Substitutions in a minibinder for a DUF2059 domain-containing protein

Target sequence: MNKIKLFITLIAISTIIFSQNDQINSKPNAISVYWRTLNPNEKEIFLFSYLTQVYDTHQKMIKDIGYGDITTWYYDNRAELIYGIFDEVNQKDMKEFIGWIDEYYRHDEFSGNSFDDALSFAYRFQQASGETIWEKYENLKFGKIKPKN

Starting minibinder: GEDEEREKRLRRAIQADELQLYAEMLEFFTDDELEELEKKLEELVKKYAGPGKTVENNLDVFANDDALEELLEFLRDIVKNVLERDAEKVAKKN

In silico complex, binder last:
């Protein structure tokens, strides 16, 4: 009981500190709102900073704690995806990856979703085989993912 | 201006992400640490909203920058202990 109530409480606080209650309408996730205010260069800086922070956190956990349950949990739940994205954007034009994040948030049903969900979408969509959006969607639906170089 | 408002939104986005991370880490807290967190929430609500105010009805207190930072600092201290406990467990295994 206490653990579940505390979880709900902390999540509610995280929602409240983003509240823009000057409007009656439901607001998207605060990172999605911030992201939409950025120009392309600012988006590159924010994305790289976000990816670097997760990378550095996981590396520090390995160094300071080792491969215990919590370091493994952090890898499984946060860092694994970010490592894959970090390798991808270091080797390729970051602008294309940002375009997929923008595409994700263009859909109203996703506008309140977390930045990690947007990153996961962008990573999977960029990995999908195909030259058009429709081809990539079909390949994702059938489980085809472009091999990493 | 607009730059100040965007900086505030960025800071709040980072703080909310940090809170979400710590909510997910509650599964690693001891019962004593969970009780300490509950008591801290009650303390902060009393401090910033007044005596007799319940946590459930006064979560908007944490829209105040000082209250939010006090909560985050307290959570960081607990998380430090959680991480040290896990590191000791790994060291014993070796």
């Amino acid at each position: 009981m206490n653990k579940i109530k505390l979880f709900i409480t902390l999540i509610a606080i995280s929602t409240i500190i983003f509240s823009q209650n000057d409007q009656i309408n439901s607001k998207p996730n605060a990172i999605s709102v911030y992201w939409r205010t950025l120009n392309p260069n600012e988006k590159e800086i924010f994305l790289f900073s976000y990816l670097t922070q997760v990378y550095d956190t996981h590396q520090k956990m390995i160094k300071d704690i080792g491969y215990g349950d919590i370091t493994t949990w952090y890898y499984d739940n946060r860092a694994e995806l970010i490592y894959g994205i970090f390798d991808e954007v270091n080797q390729k034009d970051m602008k294309e990856f940002i375009g997929w994040i923008d595409e994700y948030y263009r859909h109203d049903e996703f506008s309140g979703n977390s930045f990690d969900d947007a990153l996961s979408f962008a990573y999977r969509f960029q990995q999908a085989s195909g030259e058009t959006i429709w081809e990539k969607y079909e390949n994702l639906k059938f489980g085809k993912i472009k091999p990493k170089n | 201006g607009e730059d100040e408002e965007r900086e505030k939104r960025l800071r709040r986005a980072i703080q909310a992400d940090e809170l979400q991370l710590y909510a997910e880490m509650l599964e690693f807290f001891t019962d004593d640490e969970l009780e300490e967190l509950e008591k801290k929430l009650e303390e902060l609500v009393k401090k910033y909203a007044g005596p007799g105010k319940t946590v459930e009805n006064n979560l908007d207190v944490f829209a105040n920058d000082d209250a939010l930072e006090e909560l985050l600092e307290f959570l960081r201290d607990i998380v430090k202990n959680v991480l040290e406990r896990d590191a000791e467990k790994v060291a014993k295994k070796n």

Every structure and change in binding described here is computed, not measured.

The first step changes Phe28 to Val in the binder's first helix, and the predicted result, in a word, is worse. Phe28 lies against target Ile70 and Trp73, whereas the variant cannot be placed reliably on the target. Valine probably lacks the reach and flat face to cover this hydrophobic pair. The starting sequence remains the working design.

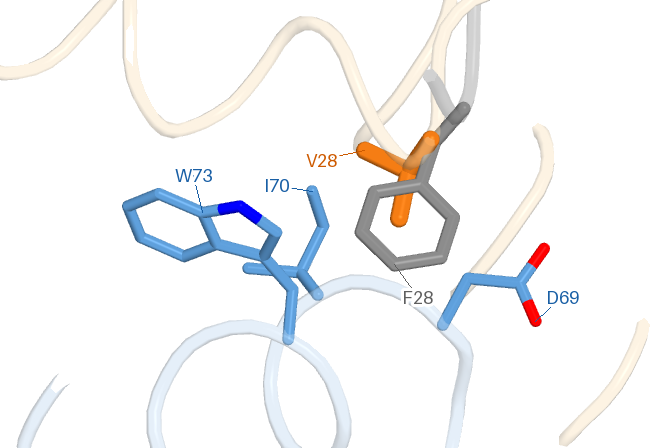
Phe28 to Val beside target Asp69, Ile70 and Trp73, with the old side chain gray, the new one orange and target residues blue. Throughout, dashed lines are the polar contacts of just the one model drawn; the text follows the consensus of the predictions, so the two can differ.

The verdict on Leu26 to Gln in the first helix, together with Leu59 to Asp in a loop, is reduced predicted binding. Leu26 touches target Leu6, Phe7 and Leu10, and Leu59 touches target Ile13 and Ile16. With polar groups facing both greasy patches, no dependable binding mode emerges. Either substitution could be responsible, and neither is kept.

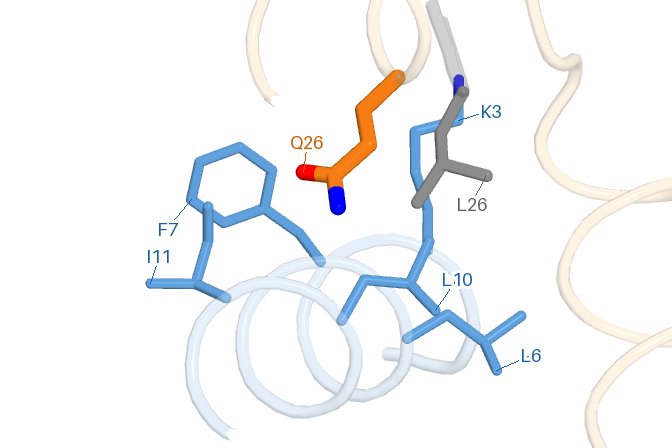
Leu26 to Gln, overlaid on the earlier pose, near target Leu6, Phe7 and Leu10.

When introduced into the third helix, Val82 to Ala greatly improves predicted binding. Both side chains only graze target Ile70, but binder Phe28 and Asp86 gain contact with target Asp69. The smaller residue may let its neighbors settle closer, although the contacts hardly explain so large a gain. This variant becomes the working design.

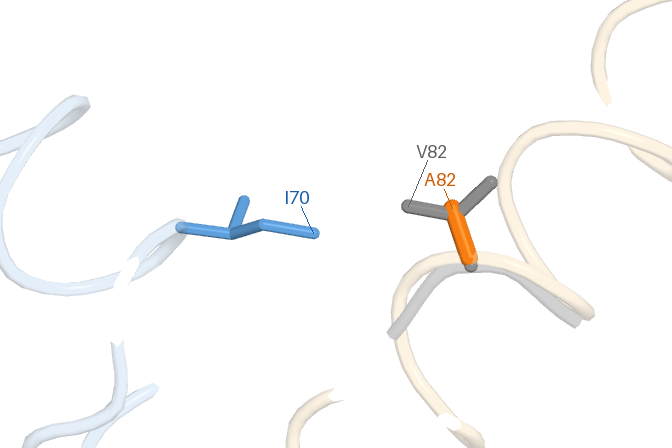
Val82 to Ala beside target Ile70.

With Phe62 to Met in the loop, the binder seems, by prediction, to bind about as strongly as the working design. Methionine takes over the ring's contact with target Ile13, so that contact does not require an aromatic group. Binder Leu59 picks up target Thr9, while binder Leu34 loses target Lys3. The substitution is set aside.

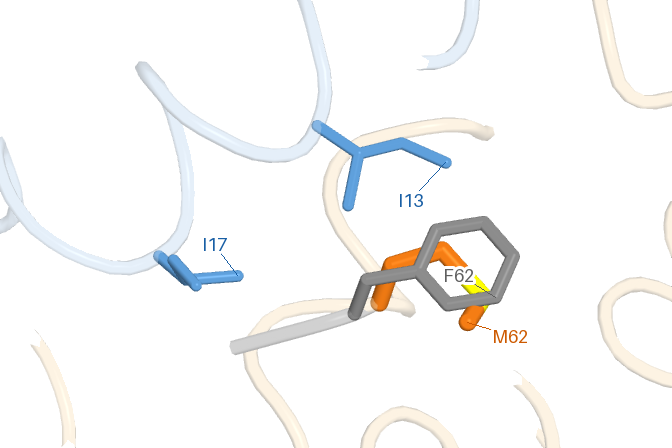
Phe62 to Met beside target Ile13 and Ile17.

The next step pairs Asp17 to Met in the first helix with Leu37 to Arg in the second, and one word sums up the prediction: worse. Asp17 touches target Ile31 and forms a salt bridge with target Arg78. Methionine keeps Ile31 and reaches target Phe18, Tyr50 and Phe115, but cannot pair with a charge. Arg37 retains target Leu6 and adds target Leu10, bringing a charge to a nonpolar patch. Binder Arg12 also loses its hydrogen bond to the backbone of target Ile17. The added packing may not repay the lost polar interactions, and both substitutions are dropped.

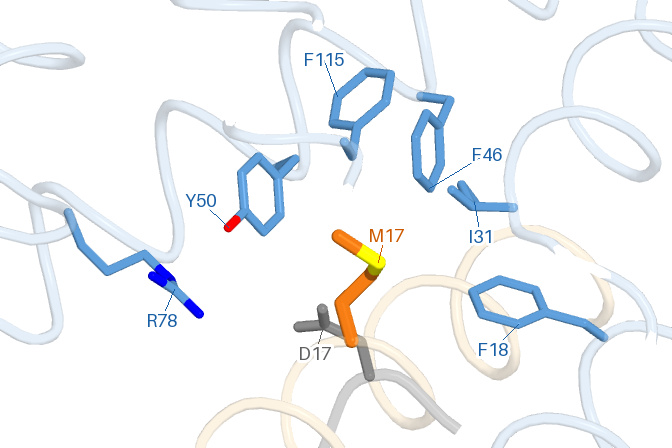
Asp17 to Met among target Phe18, Ile31, Tyr50, Arg78 and Phe115.

For Leu34 to Thr in the second helix and Leu83 to Ile in the third, the computed verdict is sharply reduced binding. Leu34 rests on target Lys3 and Leu6, and Leu83 on target Ile65 and Ile70. The variant's placement is uncertain. Both replacements branch next to the backbone, which suits a helix less well and could spoil either contact. The working design stands.

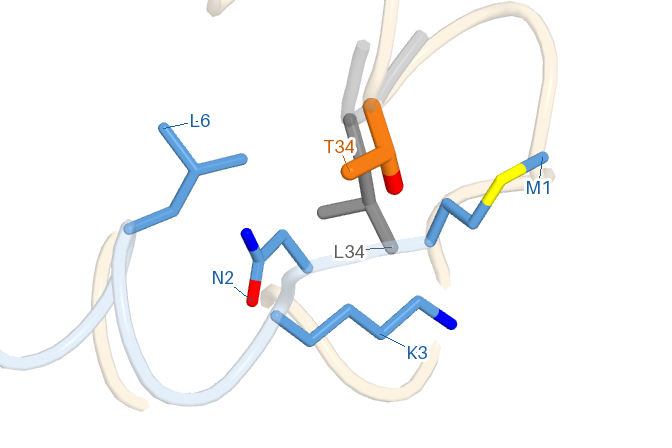
Leu34 to Thr near target Met1, Lys3 and Leu6.

Introduced together, Leu19 to Phe in the first helix and Phe62 to Asp in the loop improve predicted binding. Leu19 touches target Ile13 and Ser14, while the larger ring spans target Leu10, Ser14 and Phe18. Asp62 gives up target Ile13 and finds no lasting partner. Binder Asp17 gains a hydrogen bond to target Tyr50, although binder Arg12 and Ala16 lose some packing. The ring's wider hydrophobic coverage is a plausible cause, but neither substitution is tested alone. Both join Ala82 in the working design.

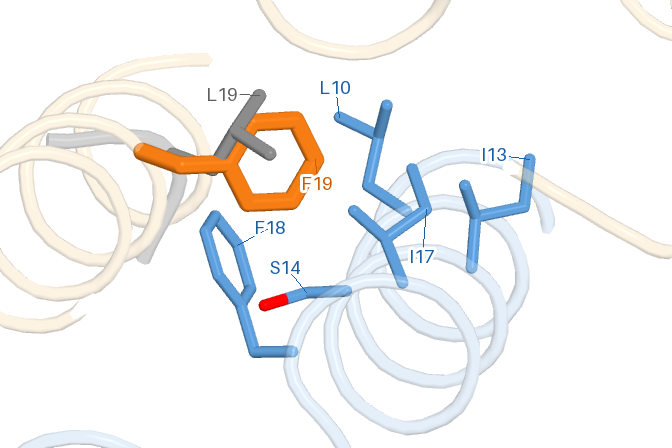
Leu19 to Phe among target Leu10, Ile13, Ser14 and Phe18.

A variant combining Leu10 to Val in the first helix with Leu83 to Ile appears, in the modelling, to bind far less strongly than the working design. Binder Leu10 sits against target Tyr34 and Phe46, which valine may be too short to reach, and the variant has no trustworthy placement. Ile83 now features in two large losses, suggesting that target Ile65 and Ile70 prefer leucine's shape, but each time it has a companion. Neither substitution is retained.

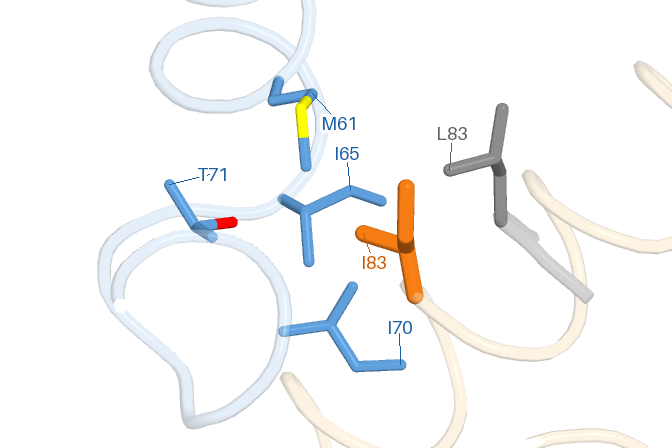
Leu83 to Ile near target Met61, Ile65 and Ile70.

Summed up briefly, Phe19 to Met with Phe28 to Tyr is predicted to be much worse. The arrangement of the complex becomes unclear. Methionine removes the ring that covers target Leu10, Ser14 and Phe18, and tyrosine brings a hydroxyl toward target Asp69, Ile70 and Trp73, where it may be crowded or buried. Their effects cannot be separated, and both phenylalanines stay.

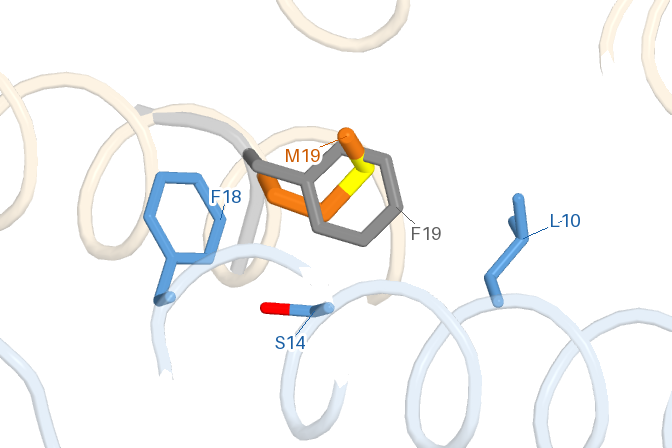
Phe19 to Met, overlaid on the earlier pose, near target Leu10, Ser14 and Phe18.

The verdict on Asp86 to Phe and Ala87 to Met, both in the third helix, is a steep fall in predicted binding. Despite the nearby like charge of target Asp69, Asp86 hydrogen-bonds to the backbone of that residue and of target Ile70. Ala87 fits against target Ile65. The variant finds no convincing fit, perhaps because phenylalanine cannot make those bonds, or because the added bulk crowds the target's loop. The pair is discarded.

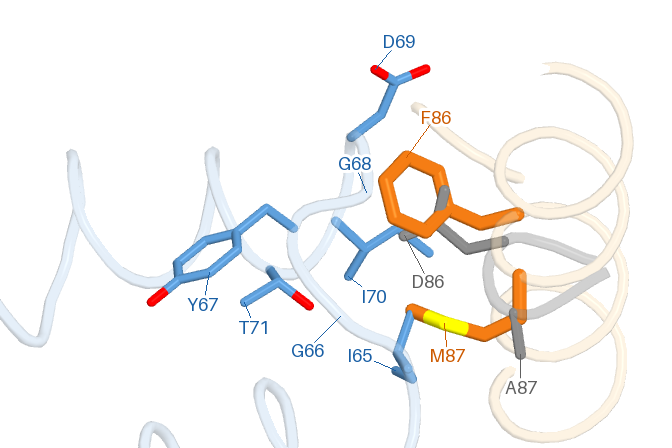
Asp86 to Phe and Ala87 to Met, overlaid on the earlier pose, along target Ile65 to Thr71.

When placed in the first helix, Leu21 to Phe and Leu26 to Val impair predicted binding. Leu21 contacts target Trp73, Tyr74 and Arg78, and phenylalanine keeps only the first two. Val26 withdraws from target Leu6 and Phe7, merely brushing target Lys3 and Leu10. Both sites thus lose packing, although binder Met25 gains target Ile70. The working design is unchanged.

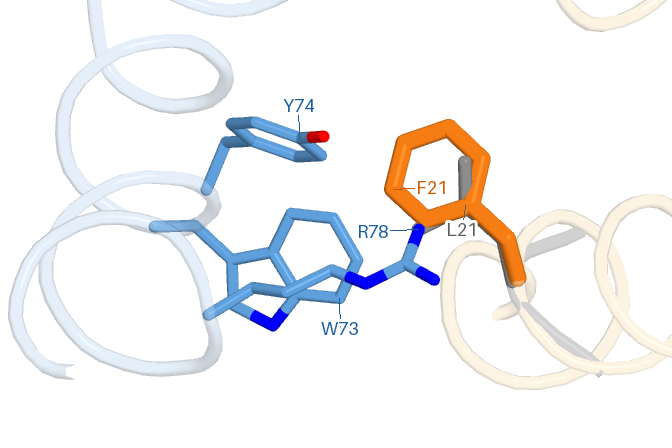
Leu21 to Phe beside target Trp73, Tyr74 and Arg78.

It seems from the prediction that the variant with Glu24 to Val and Leu26 to Glu binds far more weakly than the working design. Glu24 lies along target Trp73, a contact that shorter valine may miss, and Glu26 would put a charge against target Leu6, Phe7 and Leu10. No clear bound structure is available to distinguish these explanations. Neither substitution goes forward.

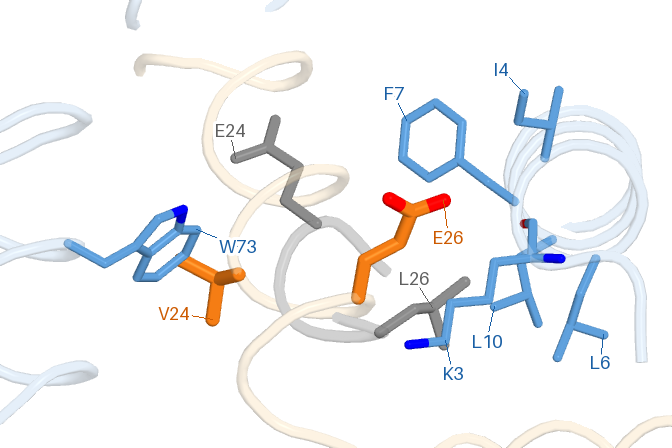
Leu26 to Glu and Glu24 to Val, overlaid on the earlier pose, near target Leu6, Phe7, Leu10 and Trp73.

In a word, Leu21 to Phe on its own is predicted to be worse. The ring again keeps target Trp73 and Tyr74 but loses target Arg78. This substitution is therefore enough to cause a decline without Val26, probably because a rigid ring fits this site less well than leucine. Leu21 stays.

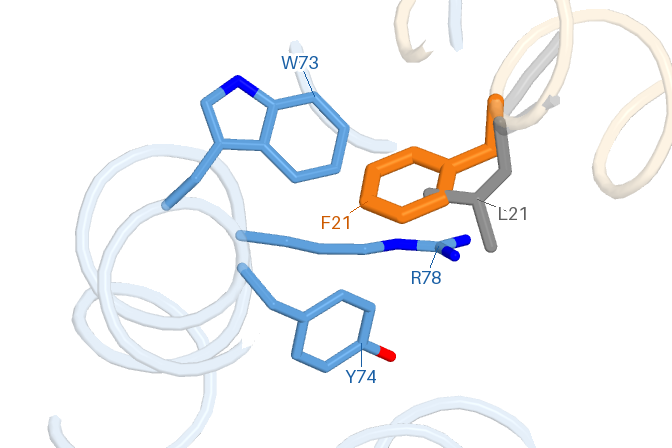
Leu21 to Phe as a single substitution, near target Trp73, Tyr74 and Arg78.

The computed verdict on Arg6 to Ser with Leu26 to Val, both in the first helix, is essentially unchanged binding. Serine forfeits the salt bridge to target Glu42. Val26 trades target Phe7 and Leu10 for target Lys3 while keeping target Leu6, and binder Glu27 gains a backbone hydrogen bond to that lysine. The salt bridge looks dispensable and a smaller hydrophobic residue tolerable at 26, unless the effects offset each other. The pair is not adopted.

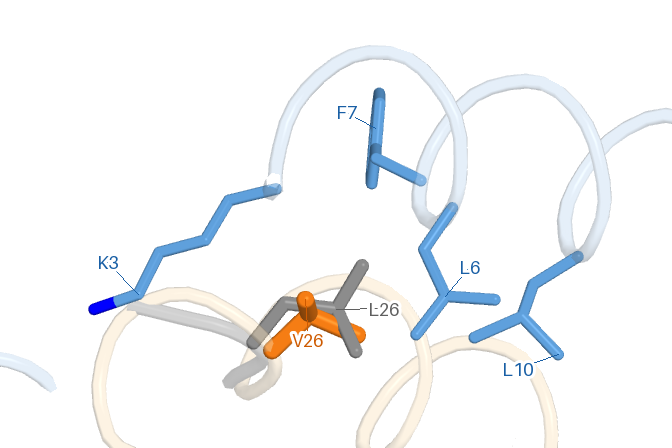
Leu26 to Val near target Lys3, Leu6, Phe7 and Leu10.

Introducing Ala23 to Asn in the first helix and Ala87 to Tyr in the third severely impairs predicted binding. These alanines touch target Leu10 and Ile65 respectively, and without them the binder's position is poorly defined. Both sites may leave little room for larger or more polar groups, though neither substitution is isolated. The alanines remain.

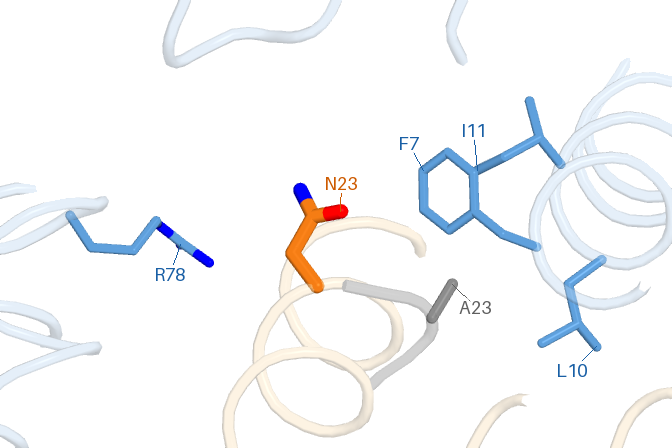
Ala23 to Asn, overlaid on the earlier pose, near target Phe7, Leu10 and Ile11.

The Leu26 to Lys variant appears, by computation, to bind far less strongly than the working design. Leucine's contacts with target Leu6, Phe7 and Leu10 give way to a complex that cannot be modelled with confidence. Here the substitution acts alone, and with the glutamine and glutamate variants it suggests that this patch resists polar groups of any charge. Leu26 is kept.

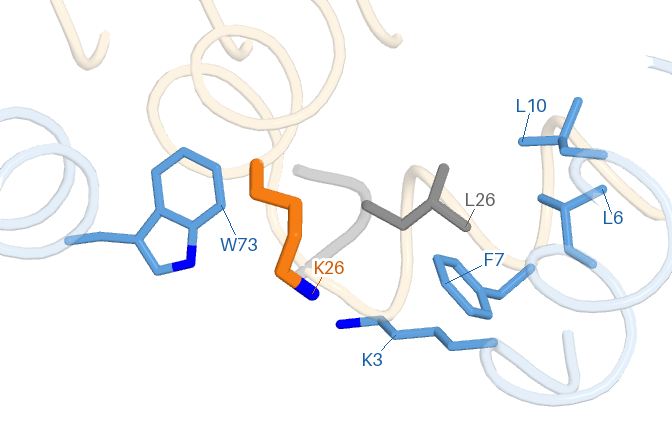
Leu26 to Lys, overlaid on the earlier pose, near target Leu6, Phe7 and Leu10.

The best design overall carries Leu19 to Phe, Phe62 to Asp and Val82 to Ala. It is predicted to bind far better than the start, with a confidently modelled interface.

Final minibinder: GEDEEREKRLRRAIQADEFQLYAEMLEFFTDDELEELEKKLEELVKKYAGPGKTVENNLDVDANDDALEELLEFLRDIVKNALERDAEKVAKKN

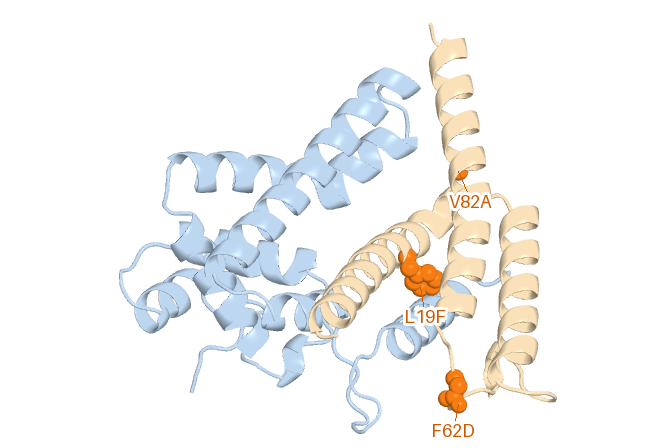
The final complex, with the target pale blue, the binder pale orange and side chains that differ from the start as orange spheres.

The predictions favor a largely hydrophobic first helix. Single substitutions support Phe28 against target Ile70 and Trp73, Leu21 against target Trp73, Tyr74 and Arg78, and a nonpolar residue at 26 against target Leu6, Phe7 and Leu10. They also favor small Ala82 in the third helix.

Paired substitutions argue more tentatively for binder Phe19 over target Leu10 and Phe18, leucines at binder positions 10, 34 and 83, and alanines at 23 and 87. They also support two binder aspartates: Asp17 for target Arg78 and Tyr50, and Asp86 for the backbone of target Asp69 and Ile70. Binder positions 6 and 62 look more permissive. The changes to avoid, on these predictions, are polar groups at 26, valine at 28, phenylalanine at 21 and probably bulk at 86 and 87.